Interviewer: The target is an MpsC domain-containing protein of the Na+-translocating membrane potential-generating system in Bacillales.

Its sequence: MEKSIQSELSSYIGRLFRDNFGKGPASVYVSIKADYVVIHLRDFLAPMERVLVSKHQNLMVEETRDLLMEELLPDIKATLRVRLDTEIDELYYDWSLSNRSGIILARINANELKEEDDYPEKDNVHEPFAE

The starting nanobody, numbered sequentially: QVQLVESGGGLVQPGGSLRLSCAASGFTISRRVMSWVRQAPGEGFEWVSSITPDGIALDGDSAKGRFTTSRDDAKNTLYLQMSNLQPEDTGVYYCATMKAFGVSGGSSSWGQGTQVTVSS

Co-folded model of the target and the binder:
């Protein structure tokens, strides 16, 4: 159970949010549970967004983030596909702007992850990676 | 047309148990990621748990080991079984759908909430 892949994804998500929303979350936690990648985000609101939320403009902030998130989806899916060597069937997300938290769930195509002998000495590997 | 109606909240002593229900209409809950979210008095919302279309329950930190999320697809109803309740679990509990990408119109919807009060 090497956590380098989760650490790489956490760094990627952090940079993605910083580069596209102006501020990265204070923490990004990535875990893989069953056929899902679970990404928790904490404390991601930019200073301007905090002002808007304090003035009860939560819908405006959410709509803006939803629109930008839709522009980022292909990059997120592509990164997950490459790093996890599988297809991503669906992505789900939600924000709690007053709690400054968010969650992203990505459903993995389990067929690629269910090959138990993925890089062993036998020929049942499915990767282009040298075996 | 999406409607979510929570019920089953109430007053309970510390250490007690409650089972919350969320009746859904206007969509099939087994095709969405469904969540329980709570709000303590004067605080923001906190994610409690989710259940995926595949039936996989995903728990937040605060639900660690004390809450069980399940679903009855025939009744289109989401459940939260809460045990060993403590005063810090006091709040309004909401049932919600998560937004979904790749499916236009997969917007989030929330119920009106059900009050859970843990007090001696």
């Amino acid at each position: 159970m090497e956590k380098s892949i989760q650490s790489e994804l956490s760094s990627y998500i952090g940079r993605l949010f910083r580069d596209n929303f102006g501020k990265g979350p204070a923490s990004v936690y990535v875990s893989i549970k069953a056929d899902y990648v679970v990404i928790h985000l904490r404390d991601f609101l930019a200073p301007m967004e905090r002002v808007l939320v304090s003035k009860h403009q939560n819908l405006m902030v959410e709509e803006t983030r939803d629109l930008l998130m839709e522009e980022l989806l292909p990059d997120i899916k592509a990164t997950l596909r490459v790093r996890l060597d599988t297809e991503i069937d669906e992505l789900y997300y939600d924000w709690s702007l007053s709690n400054r938290s968010g969650i992203i769930l990505a459903r993995i195509n389990a067929n690629e992850l269910k090959e138990e002998d993925d890089y062993p000495e036998k020929d049942n590997v499915h990767e282009p990676f040298a075996e | 047309q999406v409607q979510l109606v929570e019920s089953g909240g109430g007053l309970v002593q510390p250490g007690g148990s409650l089972r919350l229900s969320c009746a859904a209409s206007g969509f099939t809950i087994s095709r969405r990621v469904m969540s329980w979210v709570r709000q303590a008095p004067g605080e923001g919302f906190e994610w409690v748990s989710s259940i995926t279309p595949d039936g996989i329950a995903l728990d937040g930190d605060s639900a660690k080991g004390r809450f069980t999320t399940s679903r009855d697809d025939a009744k289109n109803t989401l459940y939260l079984q809460m045990s060993n309740l403590q005063p810090e679990d006091t709040g309004v509990y909401y049932c919600a759908t998560m937004k979904a990408f790749g499916v236009s119109g997969g917007s989030s919807s929330w119920g009106q909430g059900t009050q859970v009060t843990v007090s001696s």

All structures and binding outcomes here are computed rather than measured.

Round one is Leu58Ser in CDR2, where the unsettled starting model defines no contacts. Is affinity expected to increase?

Designer: No, a decrease is expected. The placement remains uncertain, so contacts offer no explanation.

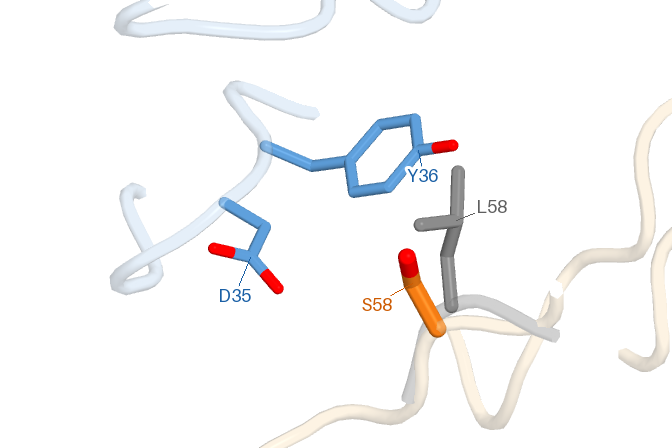
Leu58Ser near target Asp35 and Tyr36, with the old binder overlaid on the new pose, the old side chain gray, the new orange and target residues blue. Each close-up shows one of several predicted models, with close polar atoms joined by dashes; the description keeps to bonds found in a majority of the models.

Interviewer: Ala100 in CDR3 also lacks defined contacts. How does Ala100Val alter the interaction?

Designer: The predicted interaction is enhanced, and this becomes the parent sequence. A credible pose emerges, with valine against the target's Tyr92. Its β-branched side chain may help an extended loop settle.

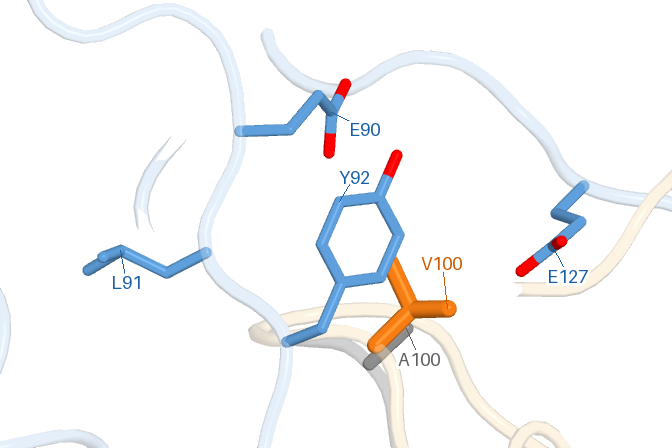
Ala100Val with target Glu90, Leu91 and Tyr92.

Interviewer: Thr52 in CDR2 rests against the target's Tyr36. Is Thr52Gly better, worse or a tie?

Designer: Worse, by prediction, and the docking becomes uncertain. Glycine probably removes useful packing and loosens the loop.

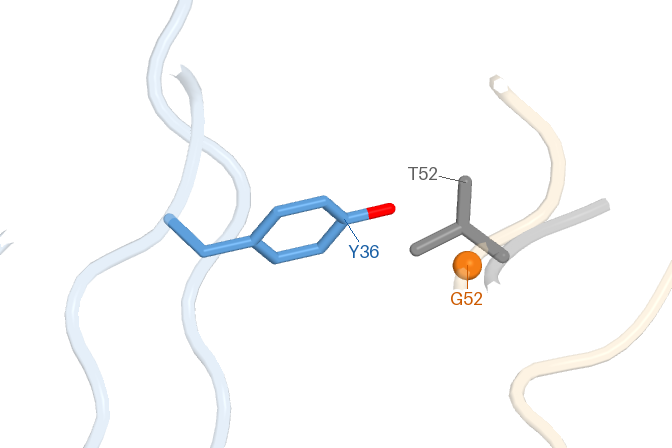
Thr52Gly with target Tyr36.

Interviewer: Lys99 in CDR3 forms salt bridges with the target's Glu62 and Asp66, and lies against its Tyr93, their backbones hydrogen-bonded. Is Lys99Val favourable?

Designer: No, it is predicted to be unfavourable, with no dependable pose. Valine presumably lacks the reach and charge for that acidic patch.

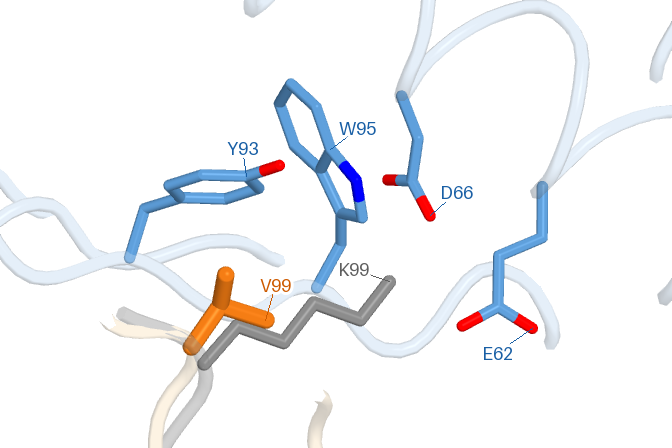
Lys99Val with target Glu62, Asp66 and Tyr93.

Interviewer: Round five combines Asp54Leu, Ile56His, Lys99Arg and Phe101Leu. In CDR2, Asp54 bonds to the target's Tyr36 and Arg107, and Ile56 touches that tyrosine. In CDR3, Lys99 holds the acidic patch, while Phe101 nestles among target Glu70, Leu73, Leu91 and Tyr93. Should affinity rise?

Designer: No, a large decrease is expected, and the model cannot place the binder reliably. Leucine may underfill the phenylalanine's site, but no mutation can be blamed individually.

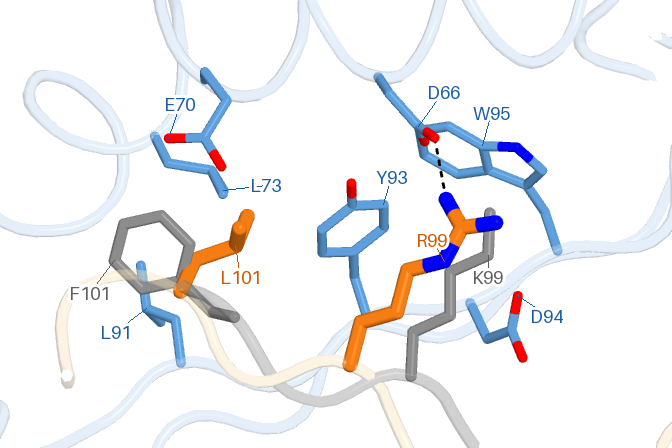
Phe101Leu and Lys99Arg with target Asp66, Glu70, Leu73, Leu91 and Tyr93.

Interviewer: Asp54 and Ile56 still meet the target's Tyr36, Leu58 lies against its Lys33 and Leu105, and Gly102 in CDR3 has no regular partner. What do Asp54Tyr, Ile56Val, Leu58Tyr and Gly102Asn do together?

Designer: The modelled interaction is greatly diminished, and its geometry is unclear. The bulky tyrosines could crowd CDR2, though their effects cannot be separated from the rest.

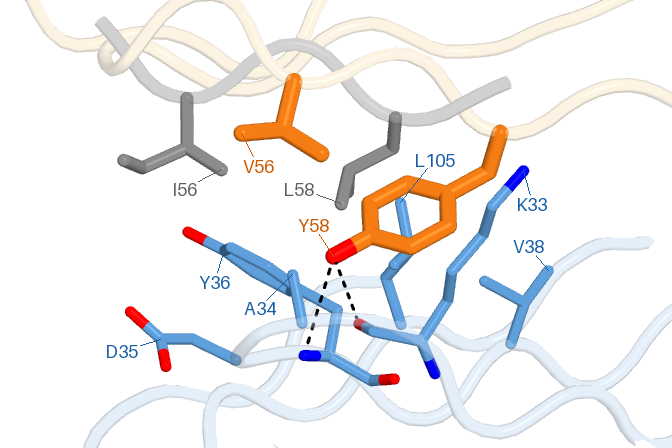
Leu58Tyr and Ile56Val with target Lys33, Tyr36, Val38 and Leu105.

Interviewer: Gly26 in CDR1 makes no lasting contact with the target. How would you tag Gly26Val?

Designer: A predicted tie, so glycine stays. The pose shifts, but valine finds no steady partner either, suggesting that this position contributes little.

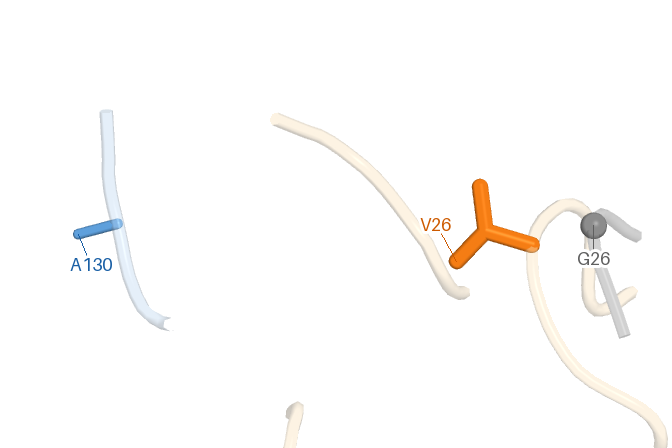
Gly26Val with target Ala130.

Interviewer: Met98 in CDR3 lies among the target's Tyr92, Tyr93, Asp94, Ile103 and Leu105. Is Met98Trp a favourable change?

Designer: No, it is computed to be unfavourable, leaving the pose in doubt. A rigid indole is probably too large for this space.

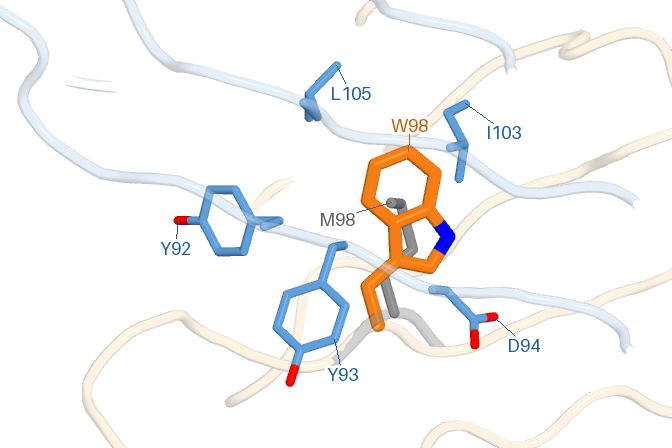
Met98Trp with target Tyr92, Tyr93, Asp94, Ile103 and Leu105.

Interviewer: Round nine brings Ile56Asp, Met98Leu, Val100Ala and Val103Thr. Met98 occupies that same space, while Ile56, Val100 and CDR3's Val103 touch the target's Tyr36, Tyr92 and Glu127, respectively. Is higher affinity expected?

Designer: No, lower affinity is expected, with no trustworthy docking. Putting a charge at position 56 may spoil hydrophobic packing, but this combination cannot establish that.

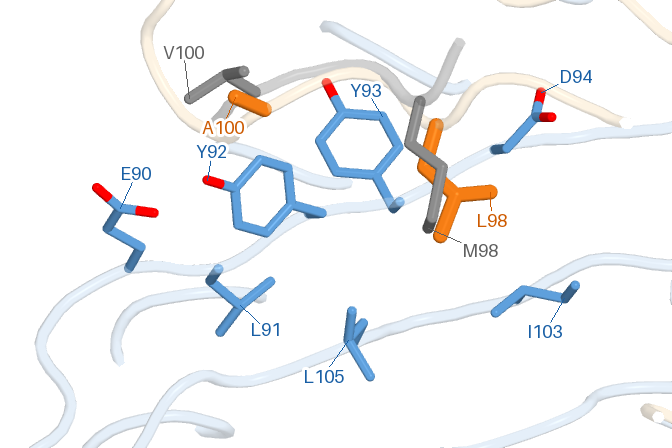
Met98Leu and Val100Ala with target Tyr92, Tyr93, Ile103 and Leu105.

Interviewer: Ser50 in CDR2 has no consistent target contact. How does Ser50Gln change the interaction?

Designer: It enhances the predicted interaction and joins the parent sequence. Glutamine just grazes the target's Ile103. Elsewhere, binder Trp47 meets target Asp94, and binder Asp59 gains a backbone hydrogen bond to target Lys33. The longer side chain may improve how this face seats.

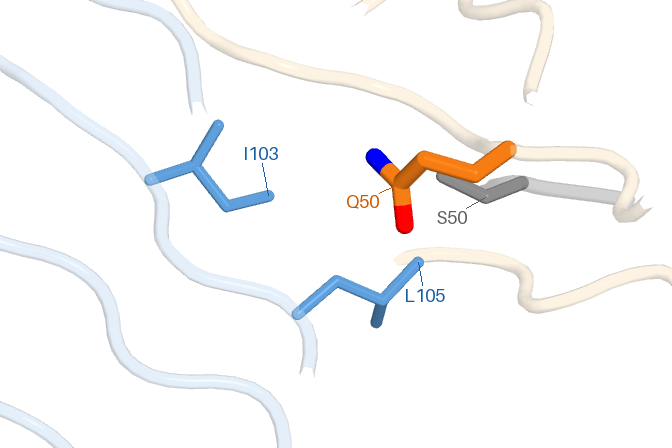
Ser50Gln with target Ile103 and Leu105.

Interviewer: Asp54 now hydrogen-bonds to the target's Tyr36, pairs with its Arg107 and touches its Tyr119. Is Asp54Leu alone better, worse or tied?

Designer: Worse in the prediction. Leucine only brushes Arg107, and losing the carboxylate's polar bonds is the likely cost.

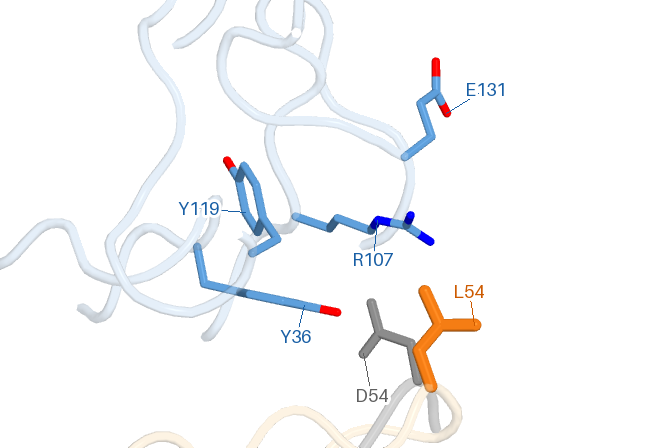
Asp54Leu with target Tyr36, Arg107 and Tyr119.

Interviewer: Val100 sits against the target's Tyr92. Is the reversion Val100Ala favourable?

Designer: It is predicted to be neutral, and valine stays. Alanine also reaches Tyr92. Valine's earlier advantage seems to depend on context, perhaps mattering less with Gln50 present.

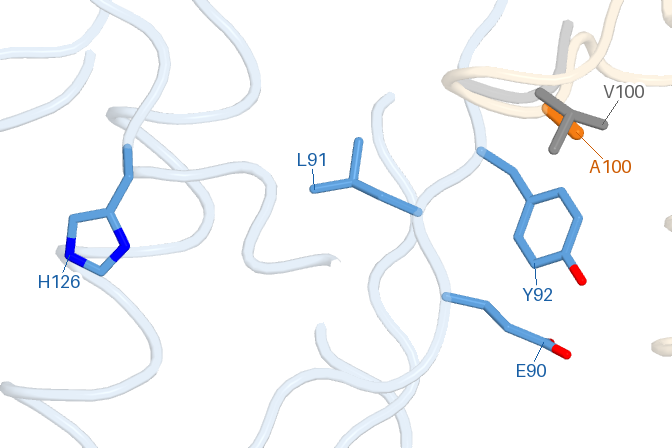
Val100Ala with target Glu90, Leu91 and Tyr92.

Interviewer: Thr97, at the base of CDR3, makes only glancing contact with the target's Asp94. Is Thr97Val expected to raise affinity?

Designer: Yes, an increase is expected, and it enters the parent sequence. Valine's own contact is just as faint, but framework Trp110 now rests against that aspartate. Swapping a hydroxyl for a methyl may improve packing within the binder.

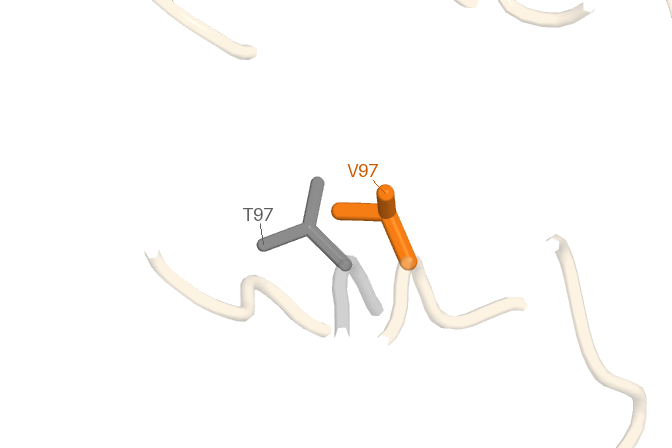
Thr97Val, with no target residue close enough to draw.

Interviewer: How does Val97Leu alter things, given Val97's light touch on the target's Asp94?

Designer: The computed interaction is diminished. That touch persists, but binder Asp61 loses its salt bridge to target Lys33. The loop base may need a compact, β-branched residue, with leucine's extra length disturbing the fit.

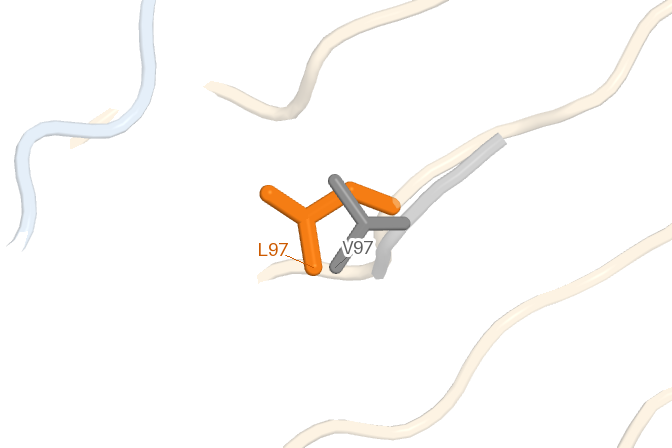
Val97Leu, with no target residue close enough to draw.

Interviewer: Asp54 retains its bonds to the target's Tyr36 and Arg107. What tag does Asp54Thr get?

Designer: Worse, as modelled. Threonine makes no steady contact, and the pose moves. A small, neutral polar group apparently cannot replace the carboxylate.

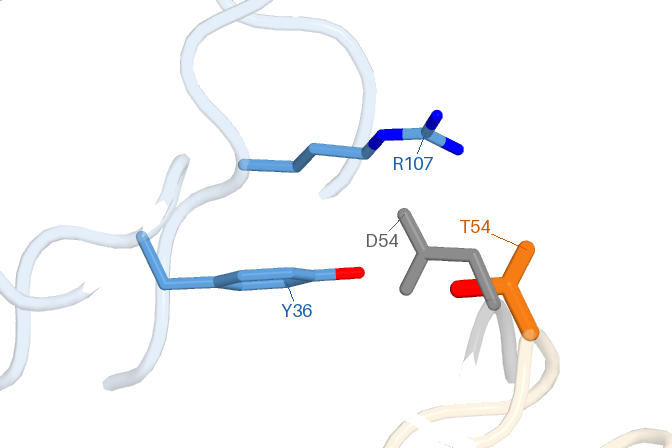
Asp54Thr with target Tyr36 and Arg107.

Interviewer: Starting from those same aspartate contacts, is Asp54Tyr favourable?

Designer: No, the prediction is unfavourable. Tyrosine lies against the target's Arg107 and hydrogen-bonds to it and Glu90, but gives up the salt bridge and the Tyr36 bond. The new contacts apparently do not compensate.

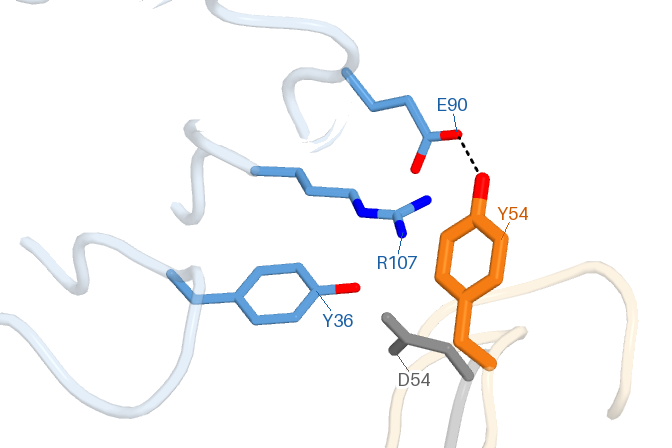
Asp54Tyr with target Tyr36, Glu90 and Arg107.

Interviewer: Round seventeen combines Gln50Arg, Lys99Ala, Phe101Ile and Ser108Ile. Gln50 leans on the target's Ile103, Lys99 pairs with its Asp66, Phe101 fills the site around its Leu73 and Leu91, and Ser108 in CDR3 skims its Asp94. Do you expect a gain in affinity?

Designer: No, a large loss is expected, with the pose unresolved. Removing both the lysine's charge and the aromatic ring is a plausible cause, though neither is isolated here.

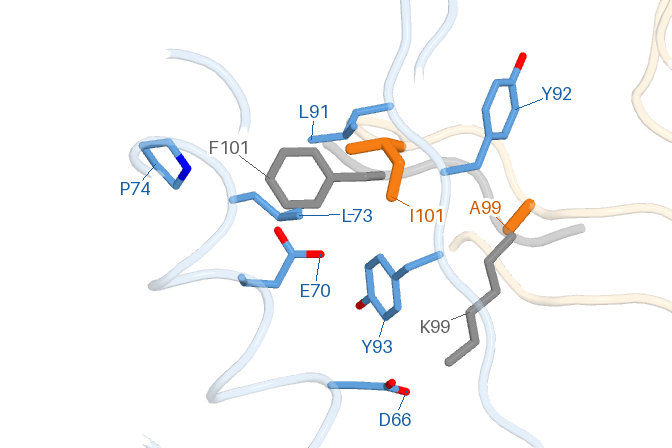
Phe101Ile and Lys99Ala with target Asp66, Glu70, Leu73, Leu91 and Tyr93.

Interviewer: Gln50 touches the target's Ile103, Thr52 hydrogen-bonds to its Tyr36, Ala57 in CDR2 has no stable partner, and Met98 meets target Tyr92, Tyr93 and Ile103. How do Gln50Asn, Thr52Pro, Ala57Thr and Met98Leu alter the interaction?

Designer: The predicted interaction is enhanced, and all are kept. Asn50 meets the target's Leu105, Pro52 rests on its Tyr36, and Thr57 makes a backbone hydrogen bond to its Lys33. Leu98 keeps methionine's partners and adds Leu105.

Elsewhere, binder Asp54 and Leu58 gain packing with target Tyr36 and Val38, respectively. Binder Val33 and Trp47 lose touch with target Leu105 and Trp95, and Asp54 loses its salt bridge, so that bridge seems dispensable in this setting. Proline may stiffen CDR2 while leucine fits the hydrophobic surface, but the credit belongs to the set.

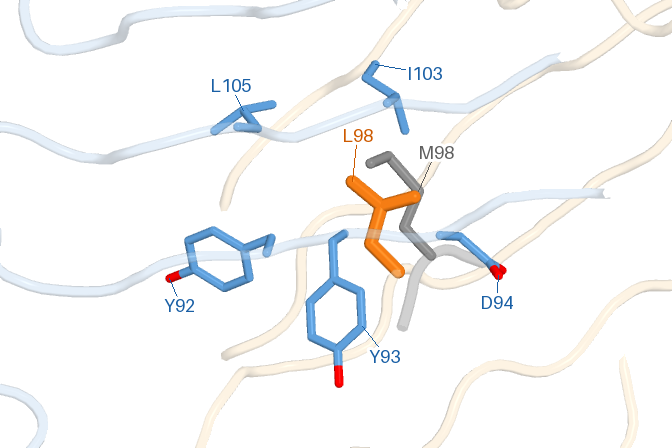
Met98Leu with target Tyr92, Tyr93, Ile103 and Leu105.

Interviewer: Which design is best overall?

Designer: That last one, carrying Ser50Asn, Thr52Pro, Ala57Thr, Thr97Val, Met98Leu and Ala100Val. It is predicted to bind far better than the start, with a confidently modelled interface.

Its sequence: QVQLVESGGGLVQPGGSLRLSCAASGFTISRRVMSWVRQAPGEGFEWVSNIPPDGITLDGDSAKGRFTTSRDDAKNTLYLQMSNLQPEDTGVYYCAVLKVFGVSGGSSSWGQGTQVTVSS

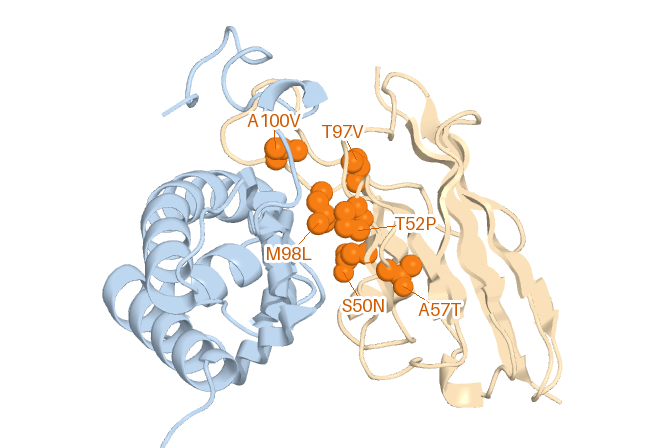
The final complex, with the target pale blue, the binder pale orange and side chains differing from the start as orange spheres.

Interviewer: What does this target want from a binder?

Designer: The predictions favour a CDR3 running alongside the target's strand, with Lys99 and Phe101 bonded backbone to backbone with target Tyr93 and Leu91. Lysine supplies a long, positive side chain for target Asp66, and phenylalanine a ring for the site around target Leu73, although position 101 never changes alone. Position 98 suits a medium hydrophobic residue facing target Tyr92, Ile103 and Leu105. Position 100 can be small and nonpolar, and 97 does best as valine.

In CDR2, the models favour hydrophobic Pro52, Ile56 and Leu58 around the target's Tyr36, with Asp54 hydrogen-bonding to it, and a neutral amide at 50. The framework contributes too, with Gln39 and Phe45 meeting target Asn99, and Trp47 and Trp110 meeting target Asp94.

The predictions argue against glycine at 52, serine at 58, leucine at 97, tryptophan at 98, removing the charge at 99, and replacing Asp54 with a neutral residue, even one that makes new contacts.